# Side-chain replacements in a minibinder against Hsp31

The target was molecular chaperone Hsp31 and glyoxalase 3.

Target sequence: MKKVLIIVTNHATLGETDQANGTYAPELTHALSELLGAGFDYDIASIKGGQAPLYGTDIEGDAVNEKILADDDFQNRINNTIPVSQINGDNYDAIFYPGGFGLLSDLASNEDFAKISAKHYEDGGIVAAVCHGPGALLPITLSNGEKLLASKSVTGFTREEEIDFGTINDIPFLLEESLARSAARYSKVQPWQEFVIVDDRVITGQNPTSAHGVGRAIVEHLA

Starting binder sequence: MTKLEKFIKLLEETFPYLDDEENGKEKAVKRFKEIMGDDDILLSVFEQIYENWRKRYKKVIDDENVSDSDIEFVEKIKEVIEEILEELK

Predicted complex (target, then binder):
């Protein structure tokens, strides 16, 4: 049975504003739906462990989101996330970073998950992210001292999508610019269209519409 | 029209619904479903955009704790919609 480590933020606000945030639930649930459909298992981890903040949990009409959020097992895992100190990356076939704005304030500069992800990637594992999740890949430094992204073609949440979401003036940094500076190539499509890039074992998706596609790409690589 | 073009025009069409505090979101979601059909994740994106707009719009209308960022957001989203529609011509 394949097993995926899902890494989520502990930061509960949009940057330093008082707006409730965290991990954007539809991105987590739509990707997870693909993993569960393939019979994969998963764990949810965070820097501190314990309850992880979610937003986008009260959206009426998203059947995938509603079904997974209503599941008691999922609720137990998201409310009792495994702290980074207890994670052994060797136990997982893939690492997945869902998006949302909270991670820009913690995971985007976190060294502990970056080291776990680096070793995991170097041992042949998949490192995947969607929306703002590629921000969590920025600190990943390989054993030779090079950044993981320096040799990769990636995508991530765009400036235009930040404007549409109304977040452009509140985010700690503009993800598109950071990815364009850090990655070998940053690419994007028009807002809200599905876009997934697979470069070796790094899988990135642009936006929430891309979440299921990232999940499918993980499944296809491990199948 | 492409799916993206439909989505952007839907944002423009539902912007006036922000004045309807009681039923605006319900009308917007209903309109989304009529035009876009069954697209769970895009519906989630649409509802999140609408809710973000509603919150800032309400702050500006009620003149409560209005920041320069709130004013800029309300002004900017109208311009973005107009620019996108112009590009689609």
């Amino acid at each position: 049975m394949k097993k995926v480590l899902i890494i989520v933020t502990n930061h509960a606000t949009l940057g330093e504003t008082d707006q409730a945030n965290g991990t954007y639930a539809p991105e987590l649930t739509h990707a997870l739906s693909e993993l569960l459909g393939a019979g994969f298992d998963y764990d949810i981890a965070s820097i501190k462990g314990g309850q992880a903040p979610l937003y986008g949990t009260d959206i009426e009409g998203d059947a995938v989101n509603e079904k997974i959020l209503a599941d008691d097992d999922f609720q137990n895992r998201i409310n009792n996330t495994i702290p980074v100190s207890q994670i052994n990356g060797d136990n997982y076939d893939a690492i997945f970073y869902p998006g949302g704005f909270g991670l820009l304030s913690d995971l985007a500069s976190n060294e502990d998950f970056a080291k776990i992800s680096a070793k995991h990637y170097e041992d042949g594992g998949i490192v995947a992210a969607v929306c703002h999740g590629p921000g969590a890949l920025l600190p990943i430094t390989l054993s030779n001292g090079e950044k993981l992204l320096a040799s990769k073609s990636v995508t991530g949440f765009t400036r235009e999508e930040e404007i549409d979401f109304g977040t452009i003036n509140d985010i700690p940094f503009l993800l598109e610019e950071s990815l364009a500076r850090s990655a070998a190539r940053y690419s994007k499509v028009q807002p809200w269209q599905e876009f997934v890039i697979v470069d070796d074992r790094v899988i990135t998706g642009q936006n929430p519409t891309s979440a299921h596609g990232v999940g499918r790409a993980i499944v296809e690589h491990l199948a | 029209m492409t799916k993206l073009e439909k989505f952007i025009k839907l944002l423009e069409e539902t912007f006036p619904y922000l004045d309807d505090e009681e039923n605006g979101k319900e009308k917007a979601v209903k309109r989304f479903k009529e035009i876009m059909g069954d697209d769970d994740i895009l519906l989630s994106v649409f509802e999140q955009i609408y809710e973000n707009w509603r919150k800032r719009y309400k702050k500006v209308i009620d003149d409560e704790n209005v920041s320069d960022s709130d004013i800029e957001f309300v002004e900017k989203i109208k311009e973005v919609i107009e620019e996108i529609l112009e590009e689609l011509k």

All structures and binding outcomes described here were predicted, and no affinity measurements support them.

## Step 1: p.Leu43Phe

Binder Leu43, in helix 3, had no assignable contacts because the starting design could not be placed reliably on the target. With phenylalanine there, computed binding went up sharply, and this variant became the parent. The ring lay against target Ile59 and Gly61, and its broad face probably helped seat the helix on that loop.

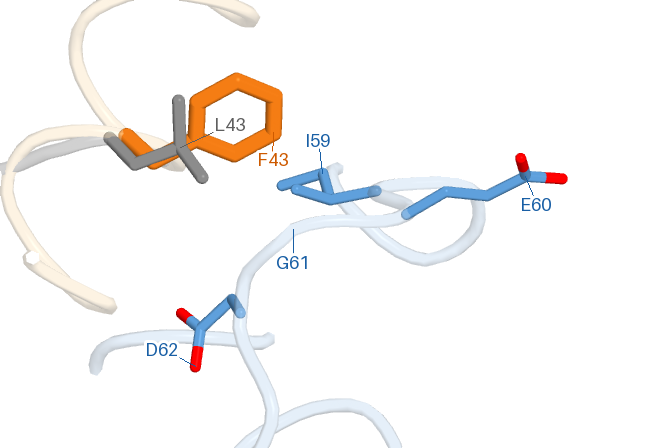
Binder p.Leu43Phe near target Ile59, Glu60, Gly61 and Asp62, with the old side chain gray, the new one orange and target residues blue. The close-ups each come from a single predicted structure, whose polar contacts are dashed; the discussion ignores those that don't recur across predictions.

## Step 2: p.Glu72Val

Glu72, in binder helix 4, formed a hydrogen bond with target Asn169. Valine was predicted to impair binding severely and was discarded. The variant had no dependable docking position, perhaps because valine cannot make that bond and is less suited to a helix.

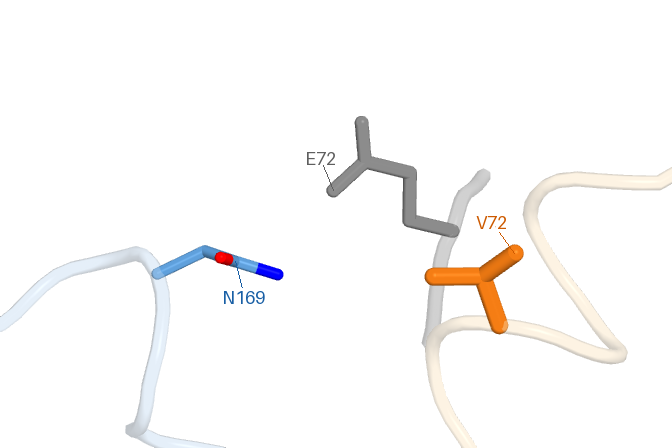
Binder p.Glu72Val, overlaid on the parent's pose, near target Asn169.

## Step 3: p.Phe7Asn

In helix 1, binder Phe7 rested against target Trp192. Computed binding fell steeply with asparagine, so phenylalanine stayed. The complex lost its defined arrangement, suggesting that a small polar amide could not supply the nonpolar surface the tryptophan needed.

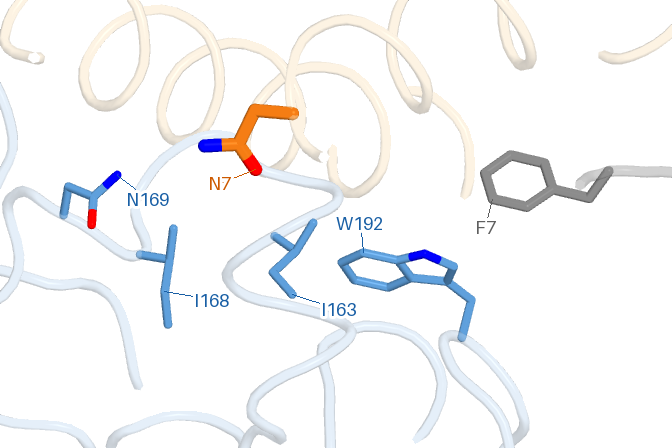
Binder p.Phe7Asn, overlaid on the parent's pose, with target Ile163, Ile168, Asn169 and Trp192.

## Step 4: p.Phe7Arg

The same binder phenylalanine, the partner of target Trp192, was exchanged for arginine. This too was predicted to impair binding greatly and was dropped. Again no reliable placement emerged. Although arginine can stack on aromatic rings, the position apparently required hydrophobic character as well as size.

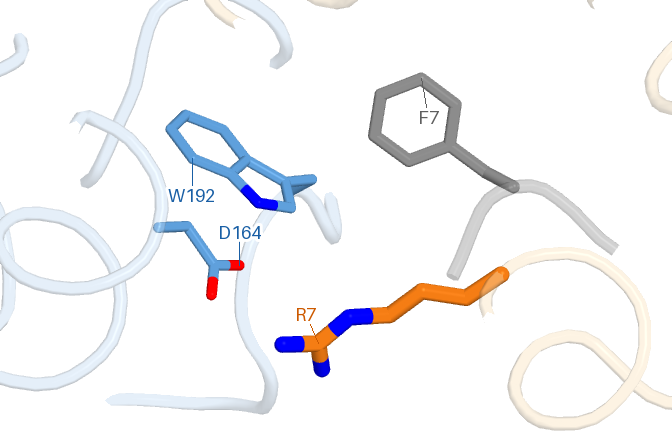
Binder p.Phe7Arg, overlaid on the parent's pose, with target Asp164 and Trp192.

## Step 5: p.Leu4Met

Binder Leu4, in helix 1, touched target Trp192 and Gln193. Methionine left computed binding essentially unchanged, and the parent was retained. It reached the same partners, as might be expected of a similarly sized nonpolar side chain.

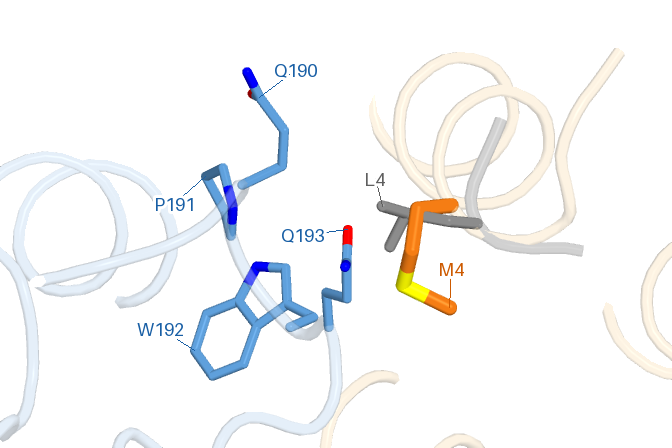
Binder p.Leu4Met beside target Gln190, Pro191, Trp192 and Gln193.

## Step 6: p.Ile84Arg

Ile84, in binder helix 4, had no persistent contact with the target. Arginine was predicted to improve binding greatly and was carried forward. It formed a salt bridge with target Asp164 and leaned on Pro191, while binder Leu4 shifted from target Trp192 and Gln193 to Gln190. A long side chain with a hydrogen-bonding tip probably secured an acidic group that isoleucine could not engage.

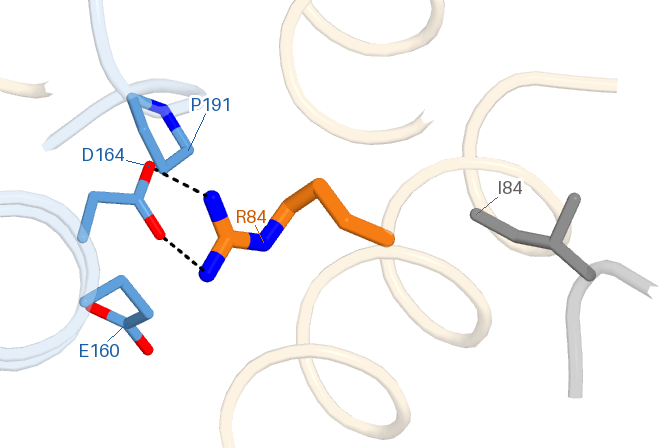
Binder p.Ile84Arg, with the old binder overlaid on the new pose, near target Glu160, Asp164 and Pro191.

## Step 7: p.Asp40Ala

Binder Asp40, in helix 3, touched target Asp62 and Ala63 and hydrogen-bonded to the Ala63 backbone, despite sharing the negative charge of Asp62. Computed binding went down with alanine, which was not kept. Ala40 touched only Asp62, and binder Ser44 lost its packing against that residue. The backbone bond and close fit seemed to outweigh any repulsion.

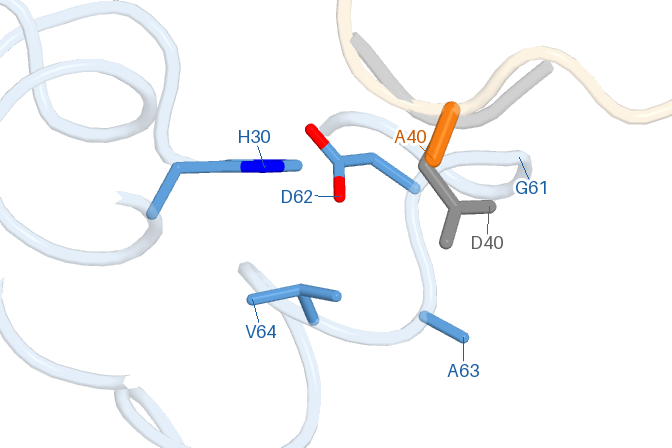
Binder p.Asp40Ala with target His30, Gly61, Asp62, Ala63 and Val64.

## Step 8: p.Glu12Leu

Glu12, in binder helix 1, made no lasting target contact. On replacement with leucine, computed binding went up, giving a new parent. Leu12 also stayed clear of the target. Elsewhere, binder Arg84 gained contact with target Glu160, and binder Val80 lost contact with target Ile163. These shifts offered no clear explanation, and the effect may have been indirect.

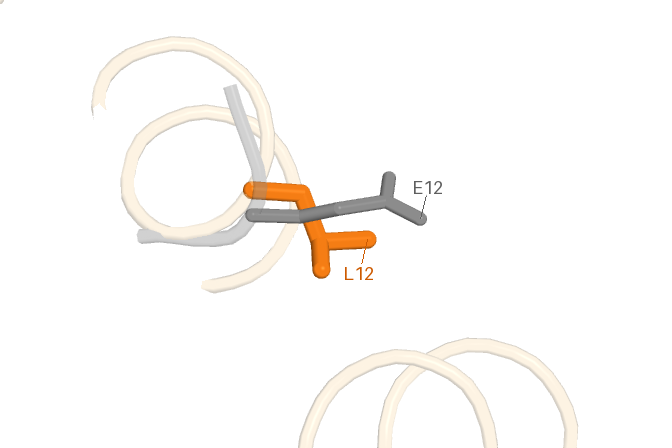
Binder p.Glu12Leu, with no target residue near enough to draw.

## Step 9: p.Ile8Ala

Binder Ile8, also in helix 1, had no regular partner on the target. Alanine was predicted to improve binding and was adopted. It made no stable contact either, and binder Arg84 gave up its contact with target Glu160. The contacts did not account for the gain, though alanine's preference for helices might have contributed.

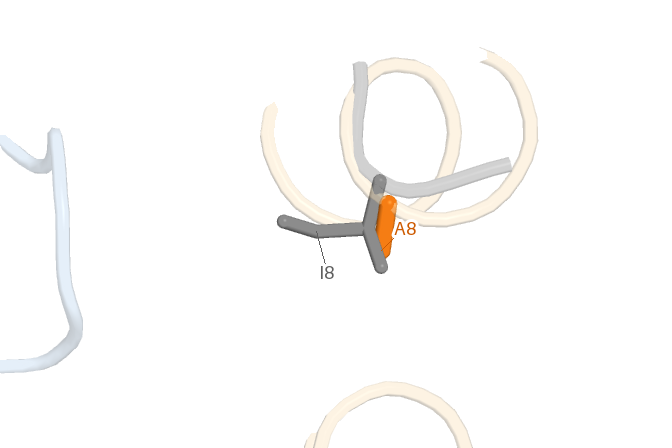
Binder p.Ile8Ala, with no target residue within drawing range.

## Step 10: p.Asn52Ile

Asn52, in binder helix 3, hydrogen-bonded to the backbone of target Phe165. Isoleucine sent computed binding far down and was rejected. It lay against target Phe165 and Thr167, and binder Leu4, Ala8 and Leu11 gained contact with target Trp192. However, binder Asp40 lost its packing against target Asp62 and Ala63 and its bond to the Ala63 backbone. Without the polar anchor at position 52, the binder may have shifted in a way that extra nonpolar contact could not offset.

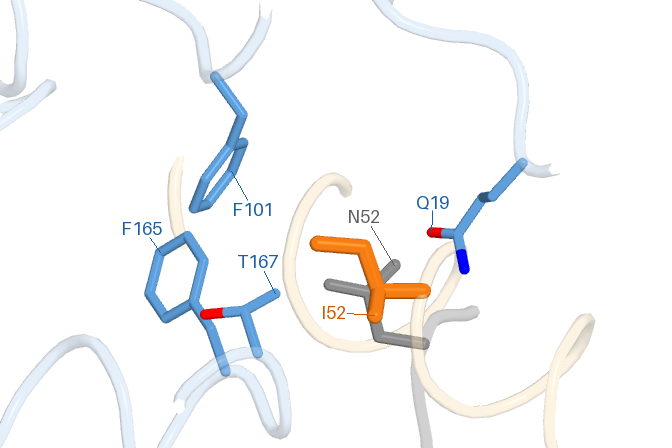
Binder p.Asn52Ile among target Gln19, Phe101, Phe165 and Thr167.

## Step 11: p.Leu42Phe

Binder Leu42, in helix 3, only grazed target Trp192 and Thr209. Computed binding held about level with phenylalanine, so leucine remained. The ring met both residues more fully, and binder Leu4 regained target Trp192. There was apparently room for more bulk, but little to gain from it.

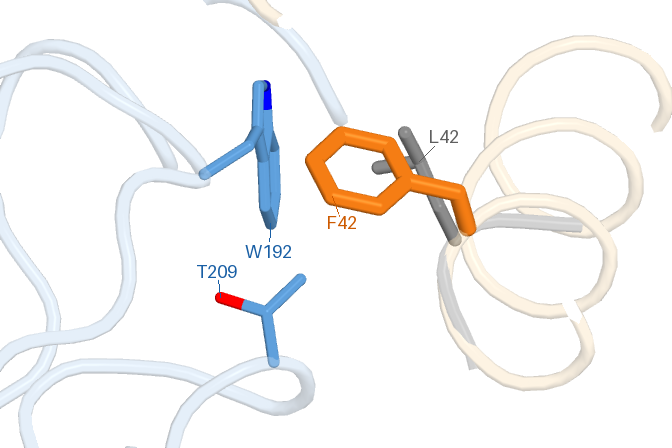
Binder p.Leu42Phe next to target Trp192 and Thr209.

## Step 12: p.Arg84Gln

Binder Arg84 formed the salt bridge to target Asp164 and touched Pro191. Glutamine was predicted to have little effect on binding and was not adopted. It hydrogen-bonded to Asp164, while binder Leu4 picked up target Trp192. A neutral donor thus seemed able to stand in for the charged one.

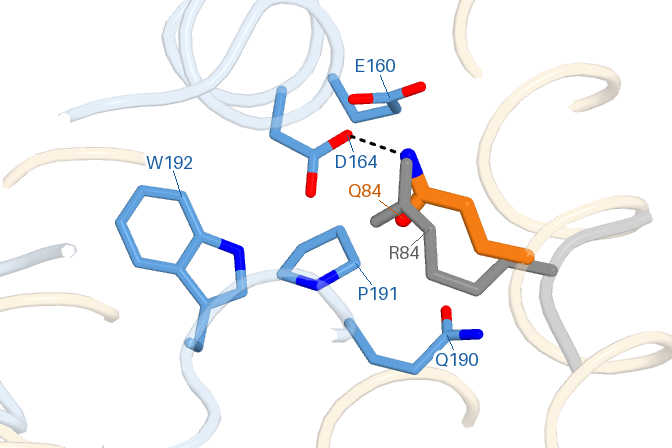
Binder p.Arg84Gln with target Glu160, Asp164, Gln190, Pro191 and Trp192.

## Step 13: p.Phe43Met

In the parent, binder Phe43 covered target Ile59, Glu60 and Gly61. With methionine, computed binding scarcely moved, and phenylalanine was kept. Met43 touched only Gly61, but binder Glu47 gained a hydrogen bond to the backbone of target Glu60, which may have compensated. A ring was evidently not essential in this parent.

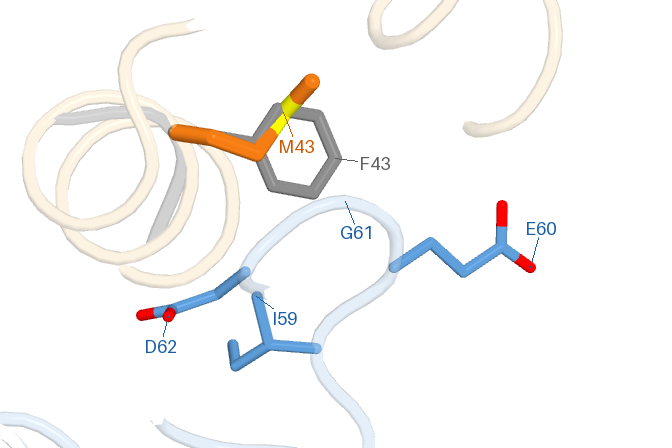
Binder p.Phe43Met along target Ile59, Glu60, Gly61 and Asp62.

## Step 14: p.Glu87Asp

Glu87, in binder helix 4, brushed target Gln190. Shortening it to aspartate made no real difference to computed binding, and the parent stood. Asp87 had no consistent partner, implying that the original contact contributed little.

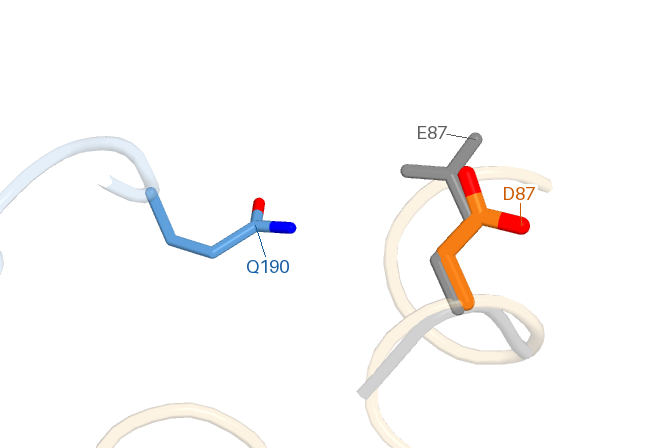
Binder p.Glu87Asp near target Gln190.

## Step 15: p.Arg56Ala

Binder Arg56, in helix 3, made a salt bridge with target Asp170 and a hydrogen bond to the Gly166 backbone. Alanine was predicted to leave binding much as it was and was not taken forward. Both interactions disappeared. They may have been worth little because water competes well for such polar groups.

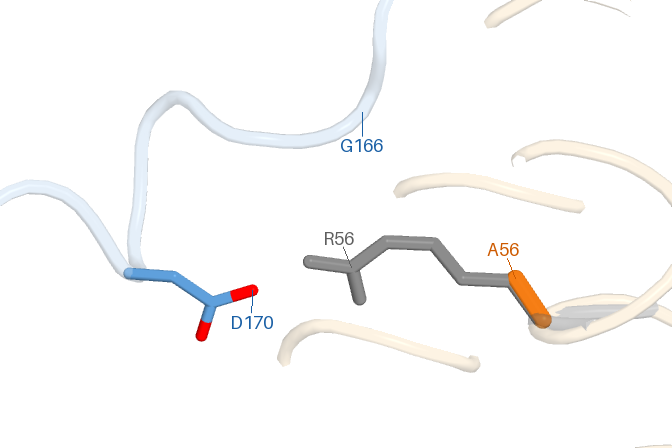
Binder p.Arg56Ala with target Gly166 and Asp170.

## Step 16: p.Arg84Lys

Binder Arg84, paired with target Asp164 and resting on Pro191, was replaced with lysine. Computed binding dropped heavily, and arginine was retained. Lys84 held no stable target contact. Binder Ser44 and Ile49 gained packing against target Asp62 and Asp164, respectively, while binder Phe43 lost target Glu60. Since arginine and glutamine both engaged Asp164, whereas lysine and isoleucine did not, hydrogen-bond geometry probably mattered more than positive charge.

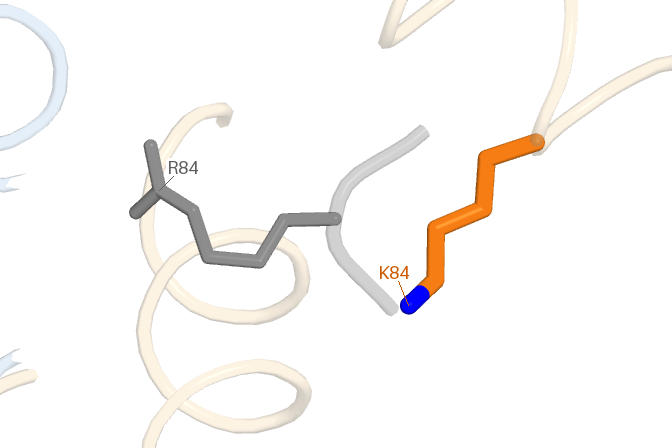
Binder p.Arg84Lys, with the old binder overlaid on the new pose and no target residue close enough to draw.

## Step 17: p.Lys55Asp

Lys55, in binder helix 3, had no sustained target contact. Reversing its charge with aspartate left computed binding about the same, and the parent was unchanged. Asp55 likewise found no partner, which probably explained the tolerance, although binder Gln48 lost contact with target Tyr24.

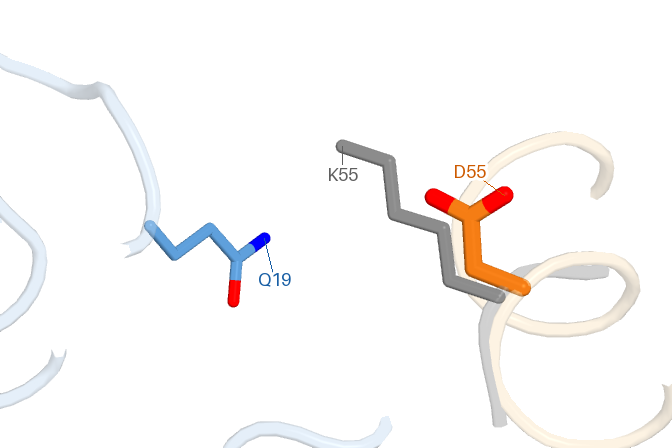
Binder p.Lys55Asp near target Gln19.

## The resulting design

The best design combined p.Ile8Ala, p.Glu12Leu, p.Leu43Phe and p.Ile84Arg. Its computed binding was far above that of the starting design, and its interface was predicted with confidence.

Final binder sequence: MTKLEKFAKLLLETFPYLDDEENGKEKAVKRFKEIMGDDDILFSVFEQIYENWRKRYKKVIDDENVSDSDIEFVEKIKEVIEERLEELK

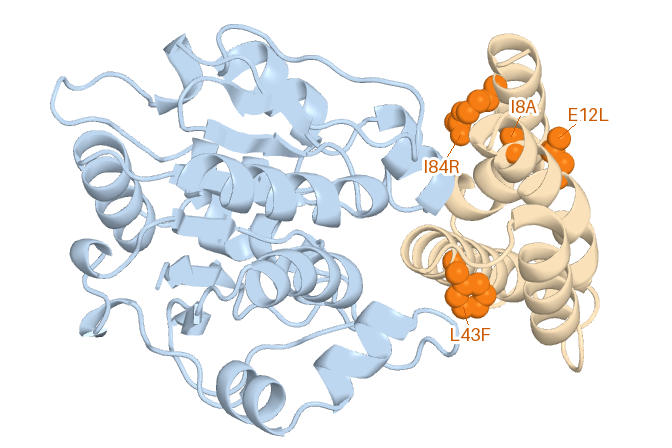
The final complex, with the target pale blue, the binder pale orange and side chains differing from the start as orange spheres.

## What the predictions favored for this target

Binder helix 3 supplied much of the modelled interface, flanked by helices 1 and 4. The predictions favored an aromatic residue at binder position 7 against target Trp192, and phenylalanine or methionine at position 43 against the loop around target Gly61. Binder Ile41, Val45 and Ile49 added nonpolar contact across target Pro26, Pro208, Trp192 and Phe165, and binder Ile77 and Val80 met target Ile163, though none was varied.

The favored polar anchors were binder Asp40 and Asn52, bonded to the target backbone at Ala63 and Phe165, and arginine or glutamine at binder position 84, bonded to target Asp164. Binder Glu72 was also preferred to valine, although its bond to target Asn169 was not among the final contacts. Away from the target, binder Ala8 and Leu12 helped for unclear reasons, while positions 4, 42, 55, 56 and 87 tolerated the replacements tried.

The predictions argued against polar or charged residues at binder position 7, against trading backbone hydrogen bonds at positions 40 and 52 for nonpolar side chains, and against treating lysine as equivalent to arginine at position 84.